The target was a YqgF/RNase H-like domain-containing protein from Actinomycetota.

Target sequence: MIVRSMLRGVRFGVDVGSVRIGVAKCDPDGMLATPLETIAAGQTAIPKIIDLIKEHAPIAVYVGNPLSLNGQVTQSTIEASEFALALVSAISSHPEIGEIEVRLIDERLSTVSAQRGLHEVGRTQKSSREVIDQAAAIIILEHALESEKRQGDFAGKEVVVEK

Starting minibinder: HLSRRQQQMILIVEVLQAFANRPGGVRTADDLLALLKEIFEETGVRDDPVVSGDAVDRFSAYALNRFGARDFRRRLRQ

Folding the sequences together gives this model.
């Protein structure tokens, strides 16, 4: 019995921070989300993500959307949405890249908010820092993959650039 | 120190990093089994199902799906 079937393909998960951006990817069957790369925030971030997109050919990029628990937009929310819009624009300016979904994943209903508390605690344990820095992107992607399985479609909110 | 939930989160990320970066890749259920046993021994969580259980569940599901390994969980605990 086939109830819902998503396309096979790599997905990316992206955690936009003010200093670093974490990137995770999954296998084509969406079974495991694994760390891919940590990128410096700033002017070089979008070009670096485009290079990863060219290398791994994802069918979707899921960007974490760090809203507050009561839904207020914060500086982190703005940074994430601006990154996602810039990414959509950059993808559209590269005709060699196929169609890619870029979607915002609401972090309020996932373990990402618990992980961000771990990230702050883990800053005091240097040996765990690199692992903790990668965790948010993995959790964002895992949440998105679980949502895809439940609904039979790409997760989150579509990011589109108007005109 | 770290809570049990924090230890679980750190462990799963470490296993996923090791999986992603395994020299030669993880091509068989035996490769995956060796990888998990190595990490569980190195981190000391082999006998701590509270900390290791999520990783065991995820990789058992992966091993069944990718390799058809029906007894992966049992072999991992041996």
């Amino acid at each position: 019995m086939i109830v819902r079937s998503m396309l096979r393909g790599v997905r990316f998960g992206v955690d936009v921070g003010s200093v670093r951006i974490g990137v995770a990817k999954c296998d084509p069957d969406g079974m495991l989300a694994t760390p891919l790369e940590t990128i410096a925030a700033g002017q070089t971030a979008i070009p670096k993500i485009i290079d990863l997109i060219k290398e791994h050919a994802p069918i979707a990029v899921y960007v974490g959307n760090p809203l507050s628990l009561n839904g207020q937009v914060t500086q982190s929310t703005i940074e994430a949405s601006e990154f996602a819009l810039a990414l959509v624009s950059a993808i559209s300016s590269h005709p060699e890249i196929g169609e890619i979904e870029v979607r915002l994943i609401d972090e309020r209903l996932s373990t990402v908010s618990a992980q961000r508390g771990l990230h702050e605690v883990g800053r005091t344990q240097k040996s765990s820092r690199e692992v903790i820095d990668q965790a948010a992107a993995i959790i964002i992607l895992e949440h998105a993959l679980e949502s895809e399985k439940r609904q039979g479609d790409f997760a989150g909110k579509e990011v589109v650039v108007e005109k | 120190h770290l809570s049990r939930r924090q230890q679980q989160m750190i462990l799963i990320v470490e296993v996923l990093q090791a999986f992603a970066n395994r020299p030669g890749g993880v091509r068989t259920a035996d490769d995956l089994l060796a990888l998990l046993k190595e990490i569980f021994e190195e981190t000391g969580v082999r006998d701590d199902p509270v900390v290791s259980g999520d990783a065991v569940d995820r990789f058992s599901a992966y091993a069944l799906n990718r390799f058809g390994a029906r007894d992966f969980r049992r072999r991992l605990r041996q």

All structures and binding effects described here were predicted, and none were measured.

In round 1, Q6M+L16I was strongly disfavored by the calculation relative to the starting design. Both positions lay in the binder's first helix, where Gln6 had rested against target Leu118 and Leu16 against target Leu32, Thr34 and Ile138. The variant could not be placed reliably on the target. Isoleucine branches closer to the backbone than leucine and may have fitted that patch poorly, although either substitution could have been responsible.

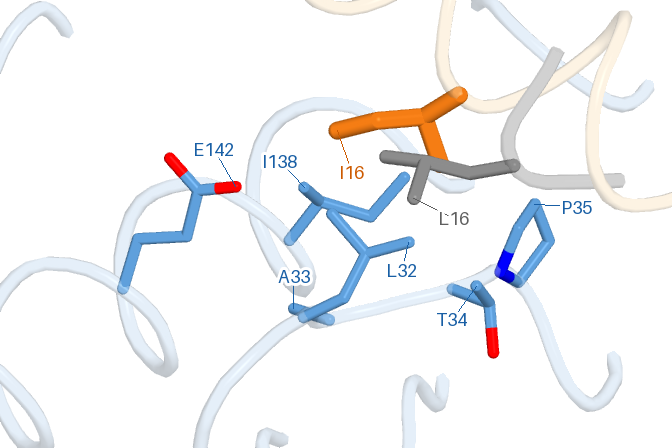
L16I beside target Leu32, Thr34 and Ile138, with the old side chain gray, the new one orange and target residues blue. Each close-up shows one of several predicted models, with close polar atoms joined by dashes; the text goes by what most predictions agree on, which may be fewer bonds.

Round 2 tried Q6D alone, which was predicted to be helpful and became the incumbent, the design to beat. The shorter, negatively charged aspartate only grazed target Leu118. Binder Arg66 gained contact with target Met31 as binder Asn65 lost it, while binder Met9 and Ile10 came away from target Ala114 and Leu118, respectively. These changes did not readily explain the gain.

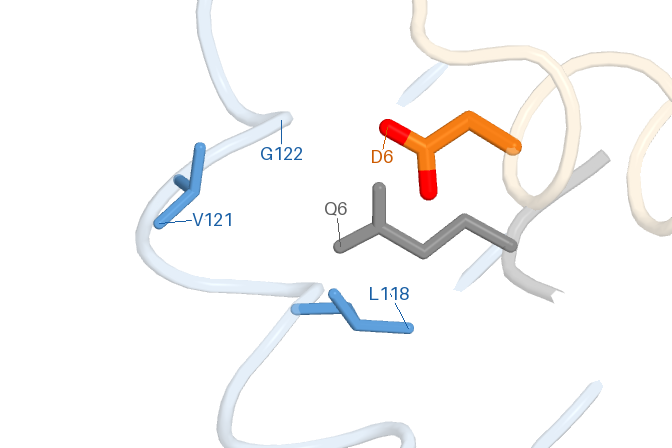
Q6D near target Leu118, Val121 and Gly122.

L16I+Y62V, in round 3, was far inferior to the incumbent by the score. Binder Leu16 had touched target Leu32 and Ile138, and Tyr62, in the binder's third helix, had covered target Met31 and Leu32. No dependable binding mode remained. Replacing a broad ring with valine while reshaping the leucine may have loosened the hold of both helices on target Leu32.

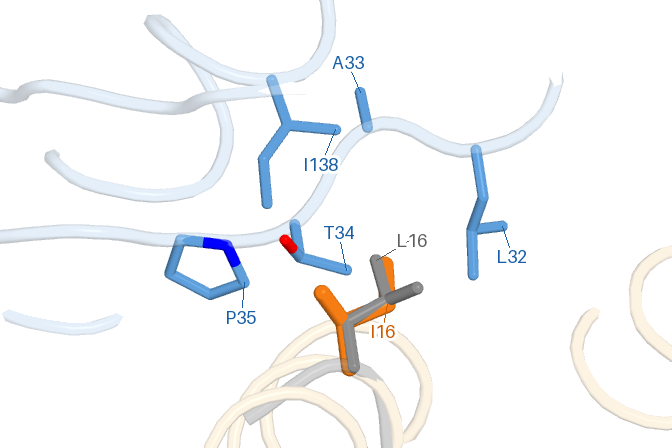
L16I overlaid on the earlier pose, near target Leu32 and Ile138.

Round 4 brought R5E+N21D+P23Q, which was predicted to be very harmful. Of these first-helix binder residues, Arg5 had only brushed target Gln115, and Asn21 and Pro23 had no consistent target partner, so lost contacts hardly explained why the pose became uncertain. The shift toward negative charge was one possible cause, since the target carried several acidic residues around the site.

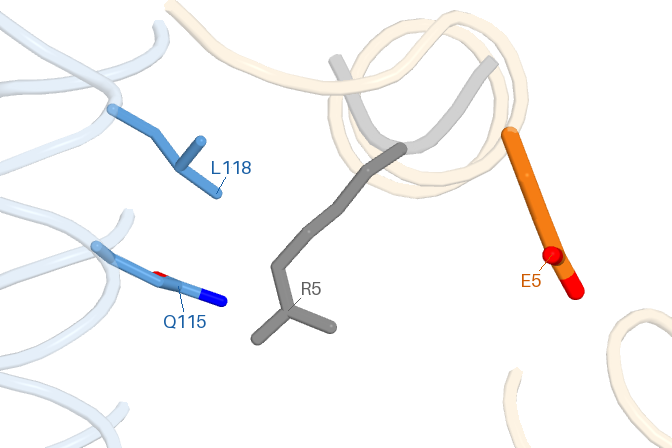
R5E superimposed on the earlier pose, beside target Gln115 and Leu118.

The calculation heavily disfavored R5K+I10L in round 5. Lysine kept the charge of binder Arg5, near target Gln115, and leucine kept the hydrophobicity of binder Ile10, which had leaned on target Val131. Even so, no convincing complex emerged. Side-chain shape presumably mattered at one or both positions.

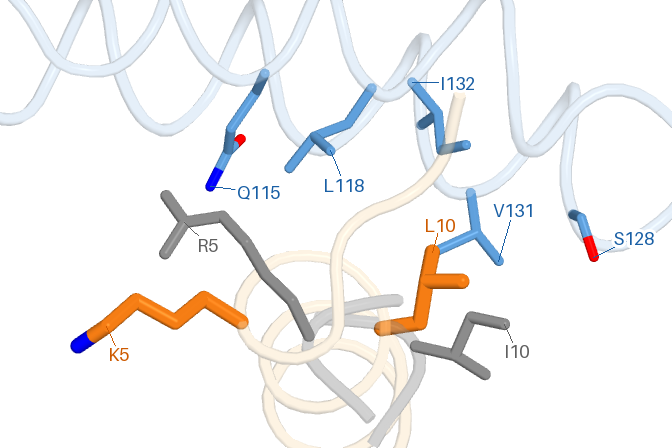
R5K+I10L laid over the earlier pose, with target Gln115, Leu118, Val131 and Ile132.

In round 6, L16T+R58N was much inferior by the score. Binder Leu16 had supplied nonpolar contact with target Leu32 and Ile138, while Arg58, in the binder's third helix, had formed a salt bridge with target Glu142. Threonine is smaller and more polar than leucine, and asparagine is short and uncharged, so both interactions were plausibly compromised. The variant's placement was unresolved.

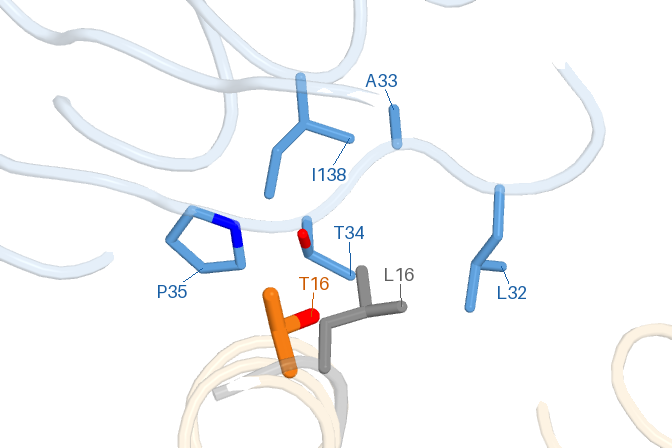
L16T overlaid on the earlier pose, facing target Leu32, Thr34 and Ile138.

L16Y+F59W followed in round 7 and was sharply disfavored by the calculation. Both substitutions enlarged binder side chains near target Leu32, which binder Leu16 had contacted directly and binder Phe59 only lightly. Crowding was a reasonable guess, but there was no trustworthy pose to check it against.

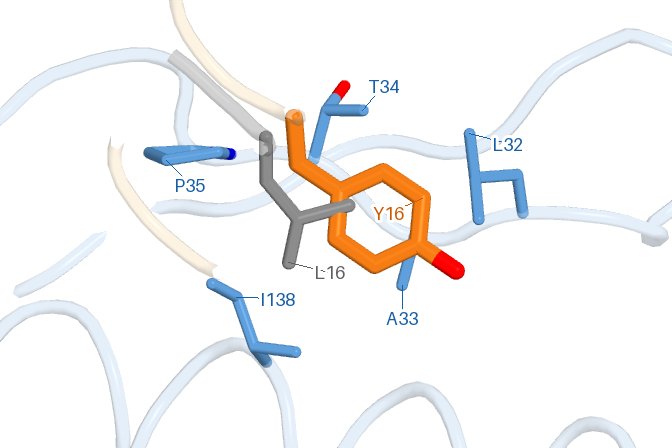
L16Y superimposed on the earlier pose, among target Leu32, Pro35 and Ile138.

Round 8 combined L16K+R58A+Y62A and was predicted to be severely harmful. Lysine put a charge where the binder had met hydrophobic target Leu32 and Ile138. The alanines removed the salt-bridge partner of target Glu142 and the ring that had lain on target Met31 and Leu32. With so much changed together, the loss of a defined complex could not be assigned to one substitution.

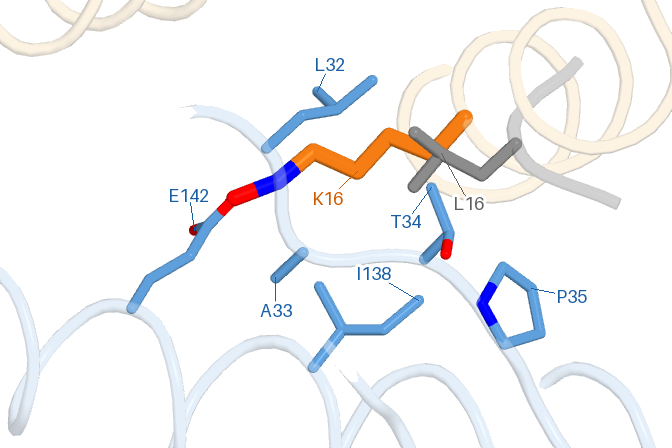
L16K with target Leu32, Ile138 and Glu142.

By the score, V13Y+R66F in round 9 was far inferior. Binder Val13 had nestled against target Val131 and Ala135, where a tyrosine may have been too bulky. Binder Arg66 had touched target Met31 and formed a salt bridge with target Asp29, a pairing phenylalanine cannot make. The new contacts could not be established.

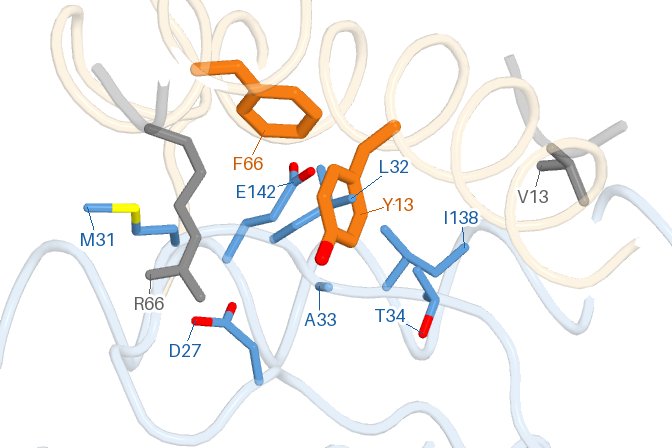
V13Y+R66F laid over the earlier pose, with target Met31, Leu32 and Ile138.

Round 10 tested V13A+E14D+N21D, and the calculation strongly disfavored it. Only binder Val13 had held steady target contacts, with Val131 and Ala135 there. Alanine offered less surface for packing, and aspartate supports helices poorly, so the binder's first helix may have suffered in either way. The modelled complex was too uncertain to say which.

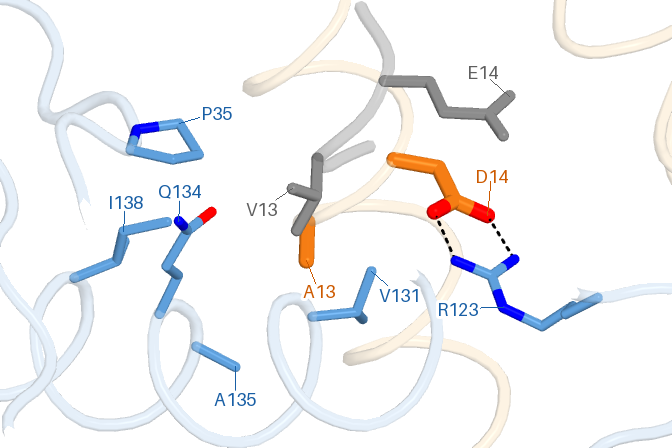
V13A+E14D near target Val131, Gln134 and Ala135.

I10L+L16I, in round 11, was predicted to be very harmful. It merely exchanged isomers at binder position 10, against target Val131, and position 16, against target Leu32 and Ile138, yet the binder lost its clear placement. Both substitutions had appeared in earlier disfavored pairs, which suggested that branching mattered, though neither was tested alone.

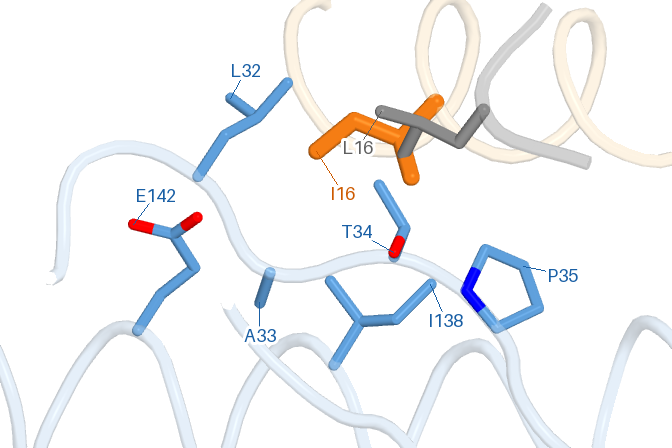
L16I alongside target Leu32, Thr34 and Ile138.

In round 12, V13A+F19Y+T43S was greatly inferior by the score and gave no reliable pose. It trimmed the binder side chain facing target Val131 and Ala135 and added a hydroxyl to binder Phe19, which had rested on target Leu32. Thr43, in the binder's second helix, had made no lasting target contact. Burying a hydroxyl against leucine could have been costly, but the effects were inseparable.

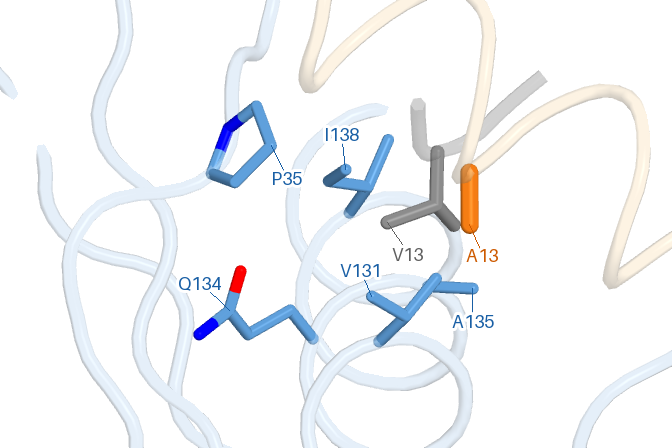
V13A facing target Val131, Ala135 and Ile138.

Round 13 paired I12R+V13A, which was favored by the calculation and joined Q6D in the incumbent. Binder Ile12 had lacked a steady target partner, whereas arginine formed a salt bridge with target Glu142, against which binder Arg58 now also packed. Binder Ala13 kept target Ala135 but gave up target Val131. Elsewhere, binder Met9 gained target Ile139 and binder Ile10 gained target Ile132, while binder Arg66 let go of target Asp29 and Met31. The new salt bridge was an appealing explanation, though I12R was never isolated. Alanine was evidently acceptable at binder position 13 in this setting, a caution against blaming it alone for rounds 10 and 12.

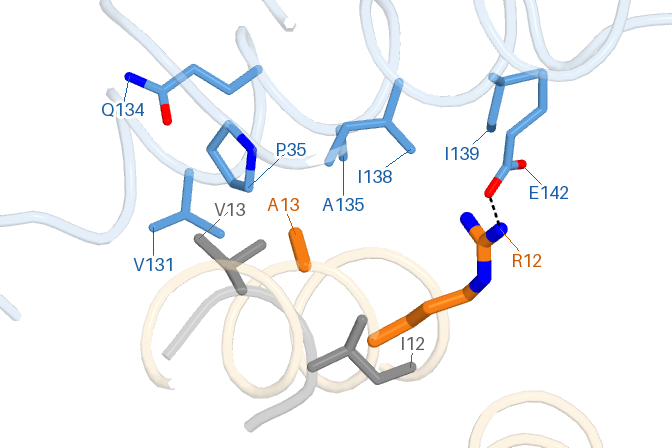
I12R+V13A with target Val131, Ala135, Ile139 and Glu142.

D6N+M9R+R58P, in round 14, was predicted to be highly harmful to the new incumbent. Binder Asp6 had only skimmed target Gln115 and His119, but binder Met9 had sat on nonpolar target Ala135 and Ile139, an unpromising place for arginine's charge. Proline removed binder Arg58's bridge to target Glu142 and may also have distorted the third helix. No credible bound arrangement was found.

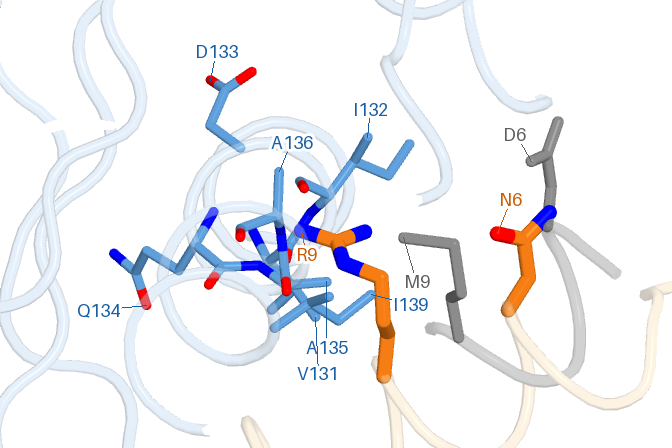
D6N+M9R overlaid on the earlier pose, near target Ile132, Ala135 and Ile139.

The calculation strongly disfavored R5E+E14Q in round 15. Binder Arg5 had no persistent target contact in the incumbent, and binder Glu14 scarcely reached target Val131, so the contacts did not account for the loss of a clear pose. Every variant that replaced Arg5 had fared badly, even with lysine, hinting at a role beyond charge, but each carried other substitutions.

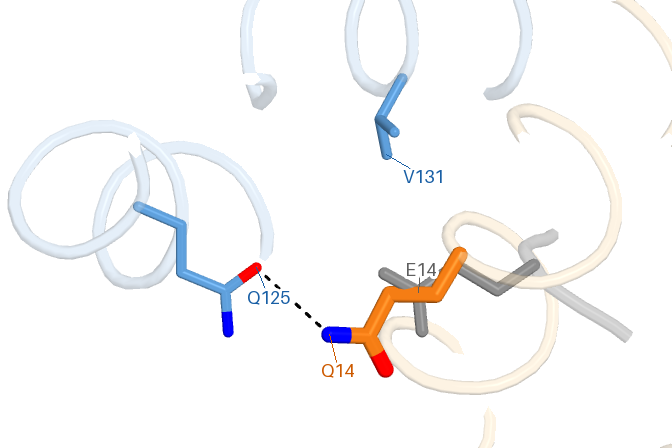
E14Q beside target Gln125 and Val131.

Round 16 introduced D6Q+P23Q+E41A, which was superior by the score and became the incumbent. The restored binder Gln6 settled against target Leu118, binder Ile10 returned to that leucine, and binder Met9 regained target Ala114. Binder positions 23 and 41 had no steady target contact before or after, although replacing a helical proline might have helped the fold. Because aspartate had beaten glutamine in round 2, either the preference at binder position 6 depended on its surroundings or the other substitutions supplied the gain.

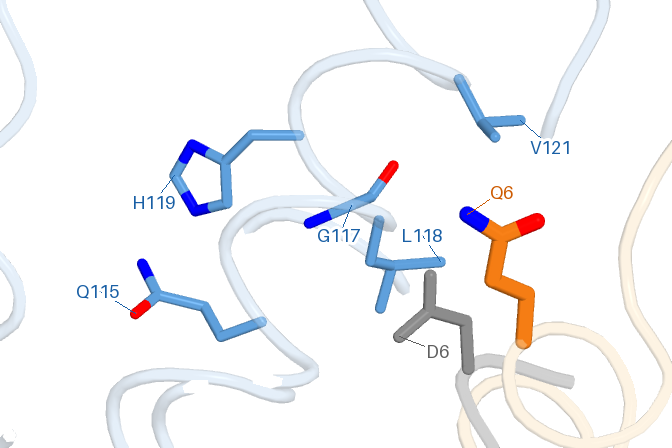
D6Q among target Gln115, Leu118 and His119.

In round 17, A13E+F19I was predicted to be very harmful, leaving the binding mode undefined. Glutamate brought length and charge to the spot where binder Ala13 had met target Ala135, while isoleucine removed the ring that binder Phe19 had laid across target Leu32 and Thr34. Either could have spoiled the fit.

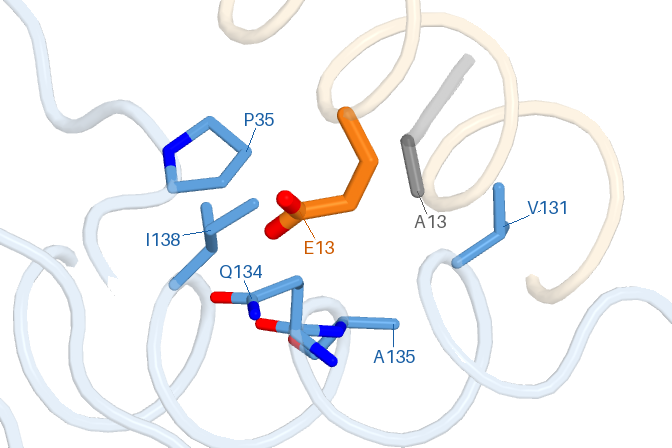
A13E superimposed on the earlier pose, near target Val131, Ala135 and Ile138.

The best design overall was the round 16 incumbent, far superior to the start by the score. It carried I12R+V13A+P23Q+E41A, with binder position 6 back at glutamine.

Final sequence: HLSRRQQQMILRAEVLQAFANRQGGVRTADDLLALLKEIFAETGVRDDPVVSGDAVDRFSAYALNRFGARDFRRRLRQ

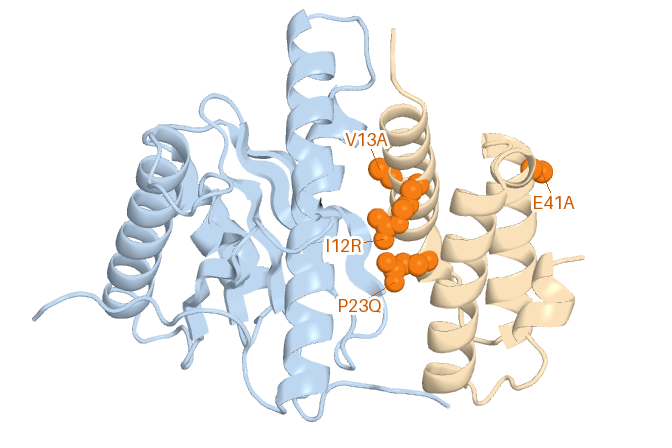
The whole final complex, with the target pale blue, the binder pale orange and side chains that differ from the start as orange spheres.

Against this target, the predictions favored a first helix with a largely nonpolar binding face. Binder Met9 spanned target Ala114, Gln115, Leu118 and Ile139, with binder Gln6 and Ile10 also on target Leu118. A small residue at binder position 13 suited target Ala135. Binder Leu16 linked target Leu32 and Ile138, and the binder's aromatic Phe19, Phe59 and Tyr62 gathered around that same target leucine. The preferred polar contacts came from arginines at binder positions 12 and 58, both paired with target Glu142, while binder Asn65 hydrogen-bonded to target Arg4 and Asp29.

The predictions argued against variants that reshaped binder Leu16, put charge at binder position 9, put bulk or charge at position 13, altered those aromatics, or replaced binder Arg5, Ile10 or Arg58. All these warnings came from combined substitutions, so each was tentative on its own, but even conservative swaps on this face were predicted to be costly.